The target is LptA from Oceanospirillales, a protein of the lipopolysaccharide export system. The site centers on an exposed β-strand, which a 79-residue minibinder meets with its own strand 2.

Target sequence: MKFNSSLLLTLATSVLFSASAWALPEDRGQPIRIKADSADINEGMGRAVYSGNVTMDQGSIHISGDKITVFTTDGTVTRMVAEGSPAHYREKPAADKEIIKAYGHTIDYAIAREQVTLQHNAQLLQEGNSFSGDTIHYNTVTQTVSAQSSDRADTGGRVEMIIQPKSKQ

Starting binder: MKRILIVFLPKKGKSSEEFKEKVLEKIEEAFKGQDVLIVEHPDGSIEMFLNSEEQAETLKKILDEYDVEYEEEEVEEEQ

Backbone model:
């Protein structure tokens, strides 16, 4: 005796399994791995300073510099500030999107707010475009870029954007 | 919120670098999608910050499987 209702229940279970595949952890919810030459930990203040060839990896996000300061609140890492000459930021925002690369003397990654701030000689490369200025704000979810110049010129300091429609370089 | 610090040194004589990476790879797999902090020091020691007893027990089980000794301490941040 074949049991047709059992087969239908099996198909319904398969649909439920497919729906659970939507629970994708984002970069900010992944383990954070830090590698450094030295560490100064202020456990009671929710702050740690990592110095010397510092790297941080979280999912696709990679940050490097001479120093990374890590801030925690209620046991959660909430912010990282990388410093270098320059510090580097990299991520892959989606499988079908190009790697985003960014540079600045200071990179402030506000993890819970999904915001990266690049300060001093900031540059960001996105989908073949280049943005530069004194300060660049980048939202890792919306992938929106906002750049500001220094107070160097009456144009509010120049922001440069270089569009590269197709490059074989 | 309670924070737990576990400090361990995944070292086995001849192949310490390979052993460390194997242990770390298992840890990263086990904690995928969880907000944990893993700090690797130049002497090969690892500090791992955990946010729950369940996370700490998961790590200790992995370390026991690899015969890695560890020290555990509770860290209170803003009571």
């Amino acid at each position: 005796m074949k049991f047709n209702s059992s087969l239908l229940l099996t198909l319904a279970t398969s649909v439920l399994f497919s729906a659970s595949a939507w629970a994708l952890p984002e970069d900010r919810g992944q383990p954070i791995r830090i590698k450094a030459d030295s560490a100064d930990i202020n456990e009671g203040m929710g702050r740690a300073v990592y110095s010397g060839n510092v790297t941080m990896d979280q999912g696709s996000i990679h940050i490097s510099g001479d120093k990374i300061t890590v801030f925690t609140t209620d046991g959660t890492v909430t912010r990282m500030v990388a410093e270098g000459s320059p510090a580097h930021y990299r991520e892959k925002p989606a499988a079908d999107k190009e790697i985003i690369k960014a540079y600045g003397h200071t990179i402030d990654y506000a993890i819970a707010r999904e915001q990266v701030t690049l300060q001093h000689n900031a540059q960001l490369l996105q989908e073949g475009n280049s943005f530069s200025g004194d300060t660049i704000h980048y939202n890792t979810v919306t992938q929106t870029v906002s750049a500001q110049s220094s107070d160097r010129a009456d144009t509010g300091g120049r922001v440069e954007m270089i569009i590269q429609p197709k490059s074989k370089q | 919120m309670k924070r737990i610090l576990i400090v361990f040194l995944p070292k086995k004589g001849k192949s310490s670098e390979e052993f460390k990476e194997k242990v770390l790879e298992k840890i990263e797999e086990a904690f995928k999608g969880q907000d944990v902090l893993i700090v690797e020091h130049p002497d090969g020691s690892i500090e791992m910050f955990l946010n729950s007893e369940e996370q700490a027990e998961t790590l200790k089980k992995i370390l026991d499987e690899y015969d890695v000794e560890y020290e555990e301490e509770e860290v209170e941040e803003e009571q």

All structures and binding outcomes here are computational estimates, and none has been measured. Each candidate mutates the incumbent, the best design so far. Residues belong to the binder unless marked as the target's.

## Candidate 1

Problem: E to W at position 21 replaces a helix 1 salt bridge to target R33. P to A at position 42 shortens a loop residue resting on target A36 and D37. Is this worth pursuing for binding?

Solution: No, predicted binding is far worse. No reliable complex emerges, so the lost charge and the lost proline rigidity both remain suspects.

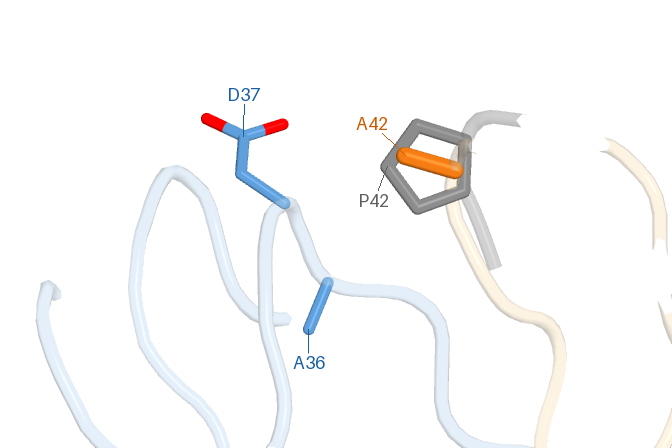
P to A at position 42, overlaid on the earlier design's pose near target A36 and D37, with the old side chain gray, the new one orange and target residues blue. In every panel, a dashed line is a polar contact in that particular model; a bond that most other predictions lack is treated as absent in the text.

## Candidate 2

Problem: Q to G at position 34 alters a loop whose backbone hydrogen-bonds to target G29. L to F at position 37 enlarges a strand 2 residue touching target I32, I34 and V77. Is this a weaker or stronger partner?

Solution: Much weaker, the prediction suggests. The binder's placement becomes uncertain, leaving no dependable contacts to explain why.

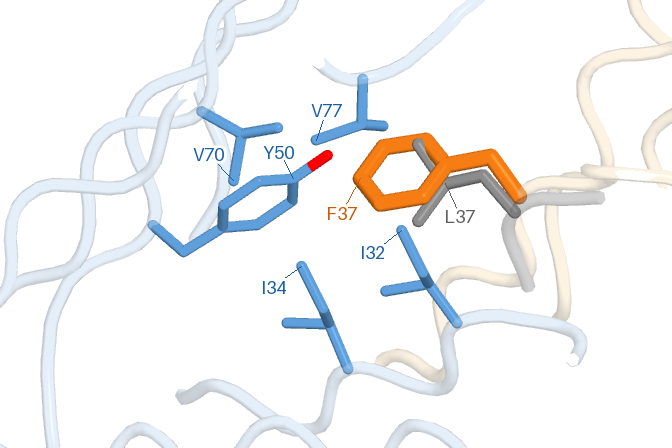
L to F at position 37, with target I32, I34, Y50, V70 and V77.

## Candidate 3

Problem: E to H at position 21 replaces the acid paired with target R33. E to D at position 77 shortens a strand 4 residue hydrogen-bonded to target T72 and G75. Good or bad news for binding?

Solution: Bad news: predicted binding suffers. H21 only grazes target R33, D77 sits near the like-charged target D74, and N51 loses target G75. Lost attraction and new repulsion may both contribute.

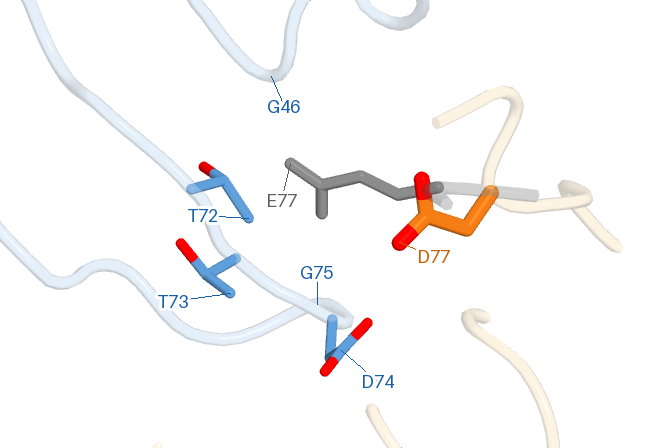
E to D at position 77, with target T72, D74 and G75.

## Candidate 4

Problem: L to I at position 24 reshapes a helix 1 residue that just brushes target R33. Is the binder likely to be stickier?

Solution: Yes, it is predicted to be stickier, and this becomes the incumbent. I24 settles against target R33, its branched shape perhaps fitting the arginine's hydrocarbon stem better. The gain comes although E28 loses its salt bridge to that arginine and L37 loses target V77.

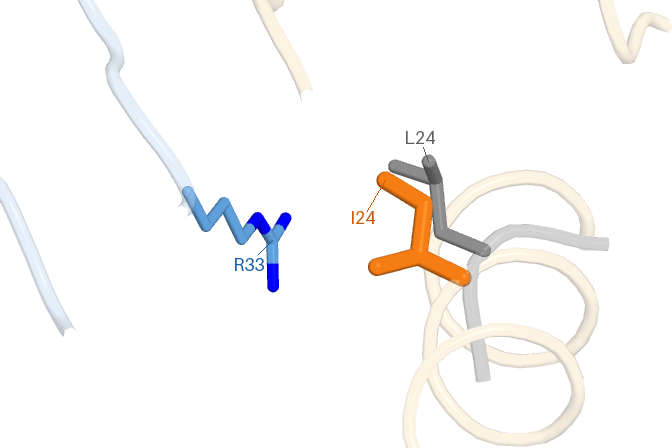
L to I at position 24, with target R33.

## Candidate 5

Problem: E to A at position 21 removes the acid facing target R33. E to S at position 47 trims a strand 3 residue that skims target I41. Does this merit pursuing?

Solution: No, computed binding is far worse. Neither new residue keeps a lasting target contact. The lost salt bridge is the likelier cause, since E47 touched so little.

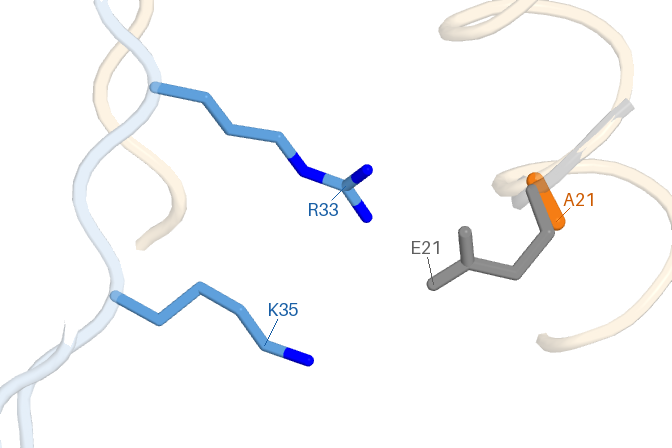
E to A at position 21, with target R33 and K35.

## Candidate 6

Problem: E to L at position 28 changes a helix 1 residue only marginally touching target P31 and R33. H to F at position 41 changes a strand 2 residue grazing target A39. Weaker or stronger?

Solution: Much stronger in the model, and both mutations join the incumbent. L28 rests on target P31, and F41 on target S38 and A39. V39 now reaches target I34, and E40 adds backbone hydrogen bonding to target A36. Nonpolar contacts plausibly secure both ends of the strand pairing, though the credit cannot be divided.

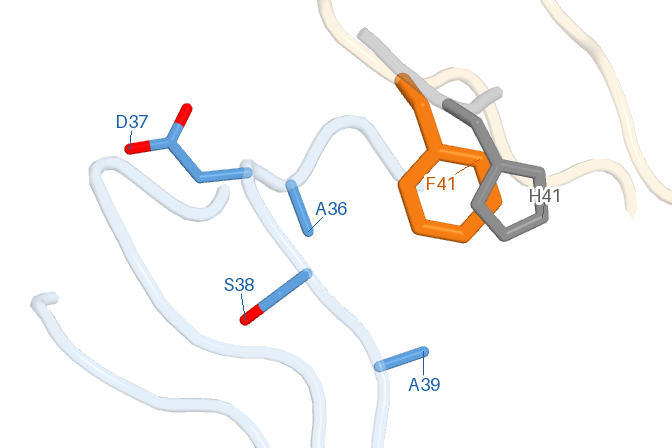
H to F at position 41, with target A36, D37, S38 and A39.

## Candidate 7

Problem: E to H at position 40 replaces a strand 2 acid that lies against target R33 and K35 and salt-bridges the arginine. F to M at position 49 removes a strand 3 ring touching target I41. What is the news for binding?

Solution: Very bad: predicted binding drops sharply, and no trustworthy arrangement is found. Losing the salt bridge may matter, but this pair cannot show it.

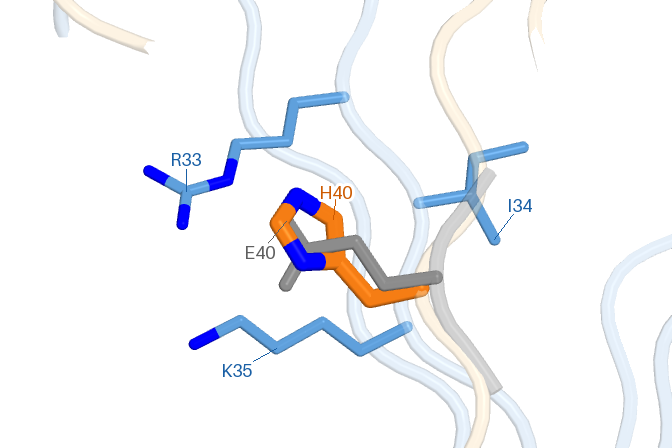
E to H at position 40, with target R33, I34 and K35.

## Candidate 8

Problem: L to F at position 5 enlarges a strand 1 residue with no stable target contact. Is stickier binding likely?

Solution: No, the model makes it less sticky. F5 also stays off the target, while M1 loses target D74 and D35 gains target T76. The ring may shift the binder's own packing.

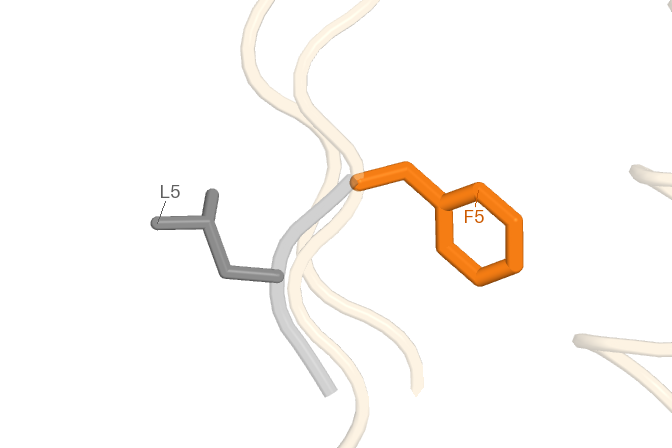
L to F at position 5, with no target residue near enough to draw.

## Candidate 9

Problem: L to F at position 37 enlarges the side chain on target I32 and I34. E to K at position 78 reverses a loop charge resting on target G44. Is this one to pursue?

Solution: No, it is expected to bind worse. F37 keeps both isoleucines and adds target Y50 and V77, while K78 only skims target E43 and G44. Either a crowded ring or the loosened tail could be responsible; extra contacts alone guarantee nothing.

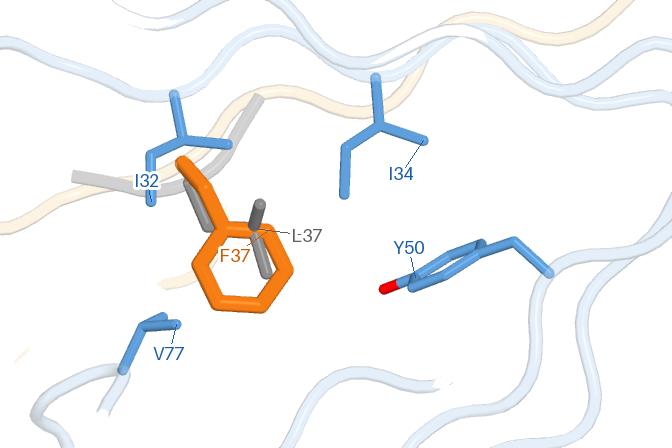
L to F at position 37, with target I32, I34, Y50 and V77.

## Candidate 10

Problem: I to Y at position 38 enlarges a strand 2 residue whose backbone pairs with target I32 and I34. Is the partnership weaker or stronger?

Solution: Far weaker, as computed. The backbone bonds survive and Y38 leans on target R33, but both E21 and I24 lose their hold on that arginine. The ring seems to displace better partners.

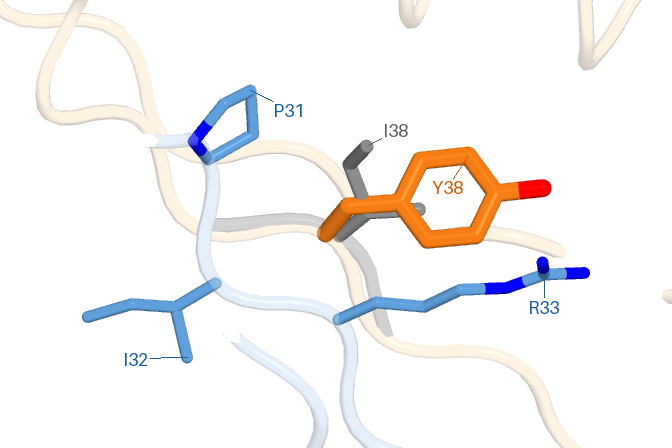
I to Y at position 38, with target P31, I32 and R33.

## Candidate 11

Problem: E to H at position 40, now alone, replaces the strand 2 acid salt-bridged to target R33. Is that good news or bad?

Solution: Bad, with a large predicted loss. H40 keeps the backbone bonds and touches target K35, but neither it nor I24 holds target R33. A mostly neutral histidine apparently cannot anchor the arginine as glutamate does.

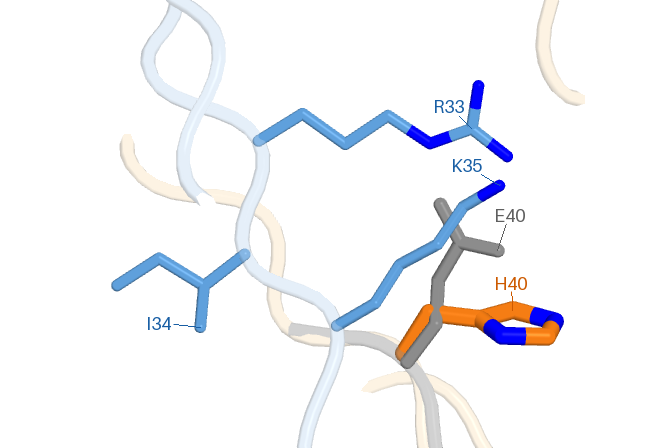
E to H at position 40, with target R33, I34 and K35.

## Candidate 12

Problem: Two mutations fall in strand 3. I to V at position 46 trims a residue away from the target, and E to Y at position 47 replaces one brushing target I41. Will the binder likely be stickier?

Solution: Yes, stickier by prediction, and both enter the incumbent. Neither touches the target consistently, and E77 loses its hydrogen bond to target T72, so the contacts do not explain the gain. Both residues favor β-strands and might steady the fold.

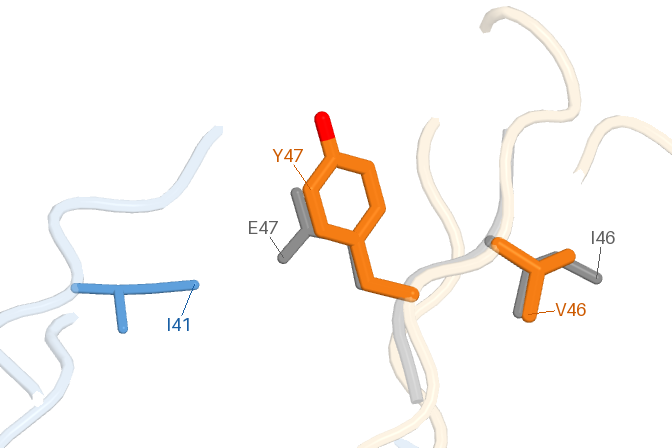
I to V at position 46 and E to Y at position 47, with target I41.

## Candidate 13

Problem: K to E at position 32 reverses a loop charge in faint contact with target Q30 and P31. Is it worth pursuing?

Solution: Not for binding, which is predicted to be about unchanged, so the incumbent stays. E32 is equally peripheral, suggesting that charge matters little here. New contacts from E77 to target D74's backbone and from E78 to target G44 bring no clear benefit.

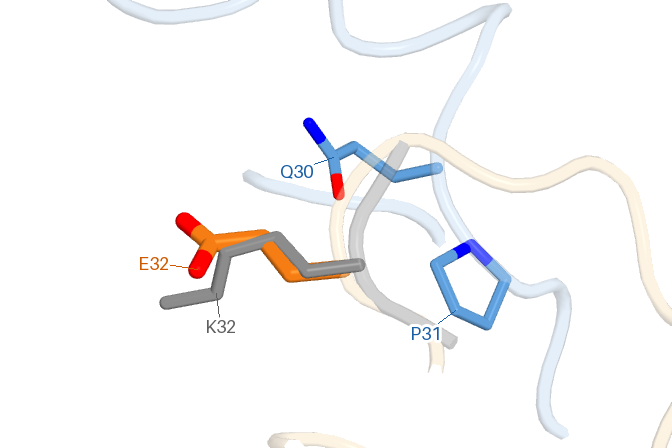
K to E at position 32, with target Q30 and P31.

## Candidate 14

Problem: V to H at position 7, in strand 1, and E to K at position 73, in strand 4, alter residues without persistent target contacts. A weaker or stronger partner?

Solution: Apparently neither, in the model, and the incumbent stands. Both remain off the interface, which may explain the tolerance. E77 gains a hydrogen bond to target D74's backbone, while V39 loses target I34.

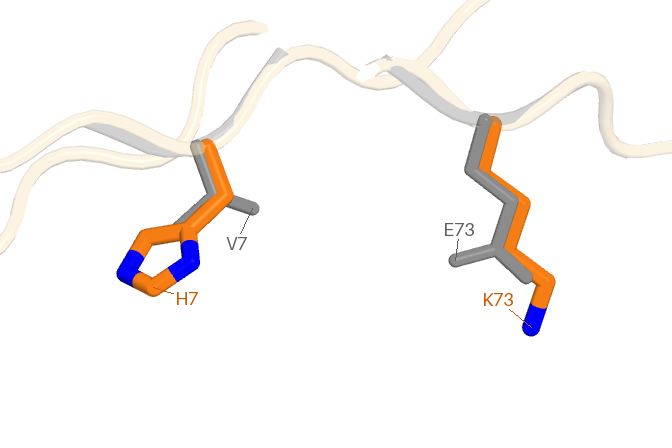
V to H at position 7 and E to K at position 73, with no target residue near enough to draw.

## Candidate 15

Problem: F to H at position 41 restores histidine where the ring covers target S38 and A39. I to L at position 62 changes a helix 2 residue away from the interface. Welcome or unwelcome news?

Solution: Unwelcome: computed binding falls steeply. H41 hardly reaches target A39, V39 loses target I34, and E40 loses its packing on target R33 and backbone bonding to target A36. D35 gains target T76, to no avail. This undoes several gains of candidate 6, pointing to F41, although L62 is not excluded.

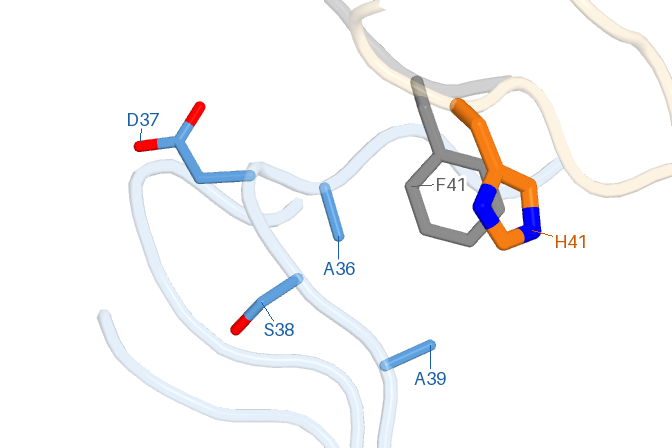
F to H at position 41, with target A36, D37, S38 and A39.

## Candidate 16

Problem: K to E at position 22 reverses a helix 1 charge with no regular target contact. D to G at position 35 strips a loop side chain grazing target G29, Q30 and T76. Likely stickier?

Solution: No, predicted binding is much the same, and neither mutation is kept. E22 stays clear of the target. G35 hydrogen-bonds to target G29's backbone, a gain that added flexibility may offset.

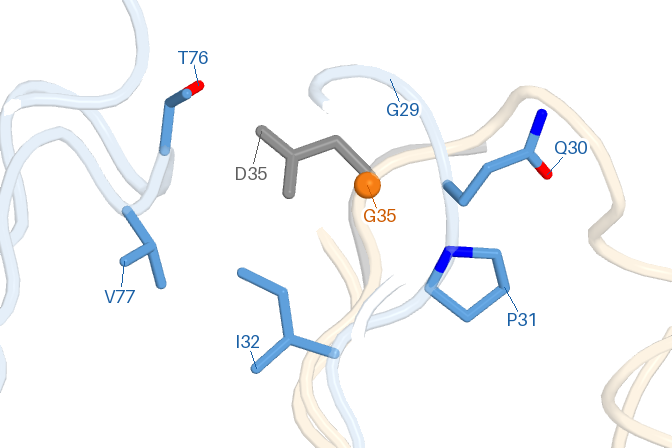
D to G at position 35, with target G29, Q30 and T76.

## Candidate 17

Problem: D to G at position 35 again removes light contacts with target G29, Q30 and T76, now alongside E to K at position 73, off the interface. Is this pairing worth pursuing?

Solution: Not for binding; the prediction hardly moves, and the incumbent remains. G35 again bonds to target G29, and K73 makes no lasting contact. The extra backbone bond seems to add little.

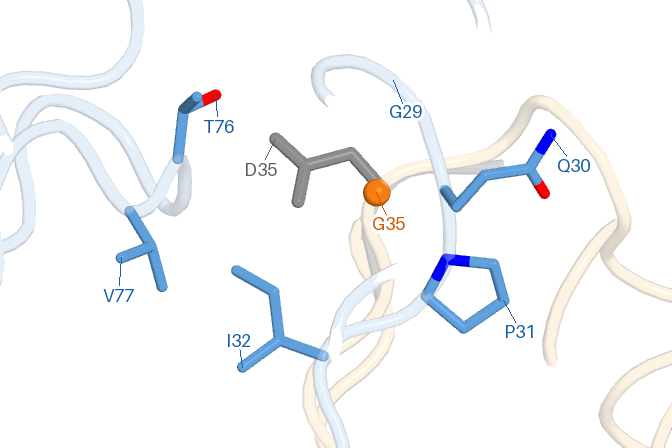
D to G at position 35, with target G29, Q30 and T76.

## What the target wants

The best design is candidate 12, which carries I24, L28, F41, V46 and Y47. Its modelled interface is confident, and it is predicted to bind far better than the start.

Final binder: MKRILIVFLPKKGKSSEEFKEKVIEKILEAFKGQDVLIVEFPDGSVYMFLNSEEQAETLKKILDEYDVEYEEEEVEEEQ

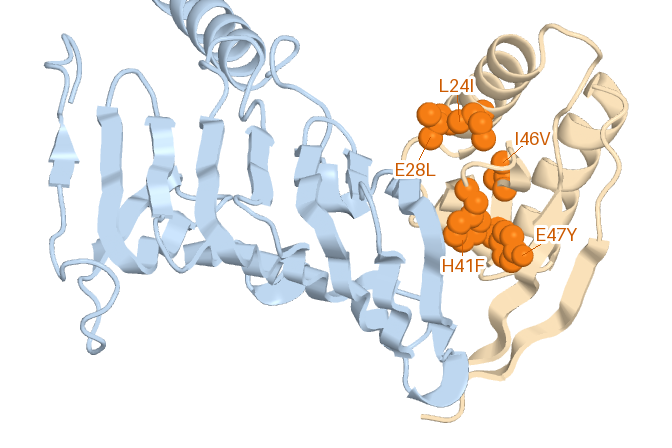
The final complex, with the target pale blue, the binder pale orange and the side chains that differ from the start as orange spheres.

The predictions favor strand pairing from binder V36, I38 and E40 to target I32, I34 and A36, flanked by nonpolar side chains. L28 covers target P31, L37 and V39 meet target I32, I34 and Y50 between them, and F41 lies on target S38 and A39. Around target R33, they favor glutamates at positions 21 and 40, with isoleucine at 24. The evidence is firmest for E40, since position 21 never changes alone.

They argue against losing those acids, returning to histidine at 41, or introducing aromatic bulk at 38, 5 and possibly 37. V46 and Y47 are favored as a pair for unclear reasons, while the mutations tried at 7, 22, 32, 35 and 73 appear to make little difference.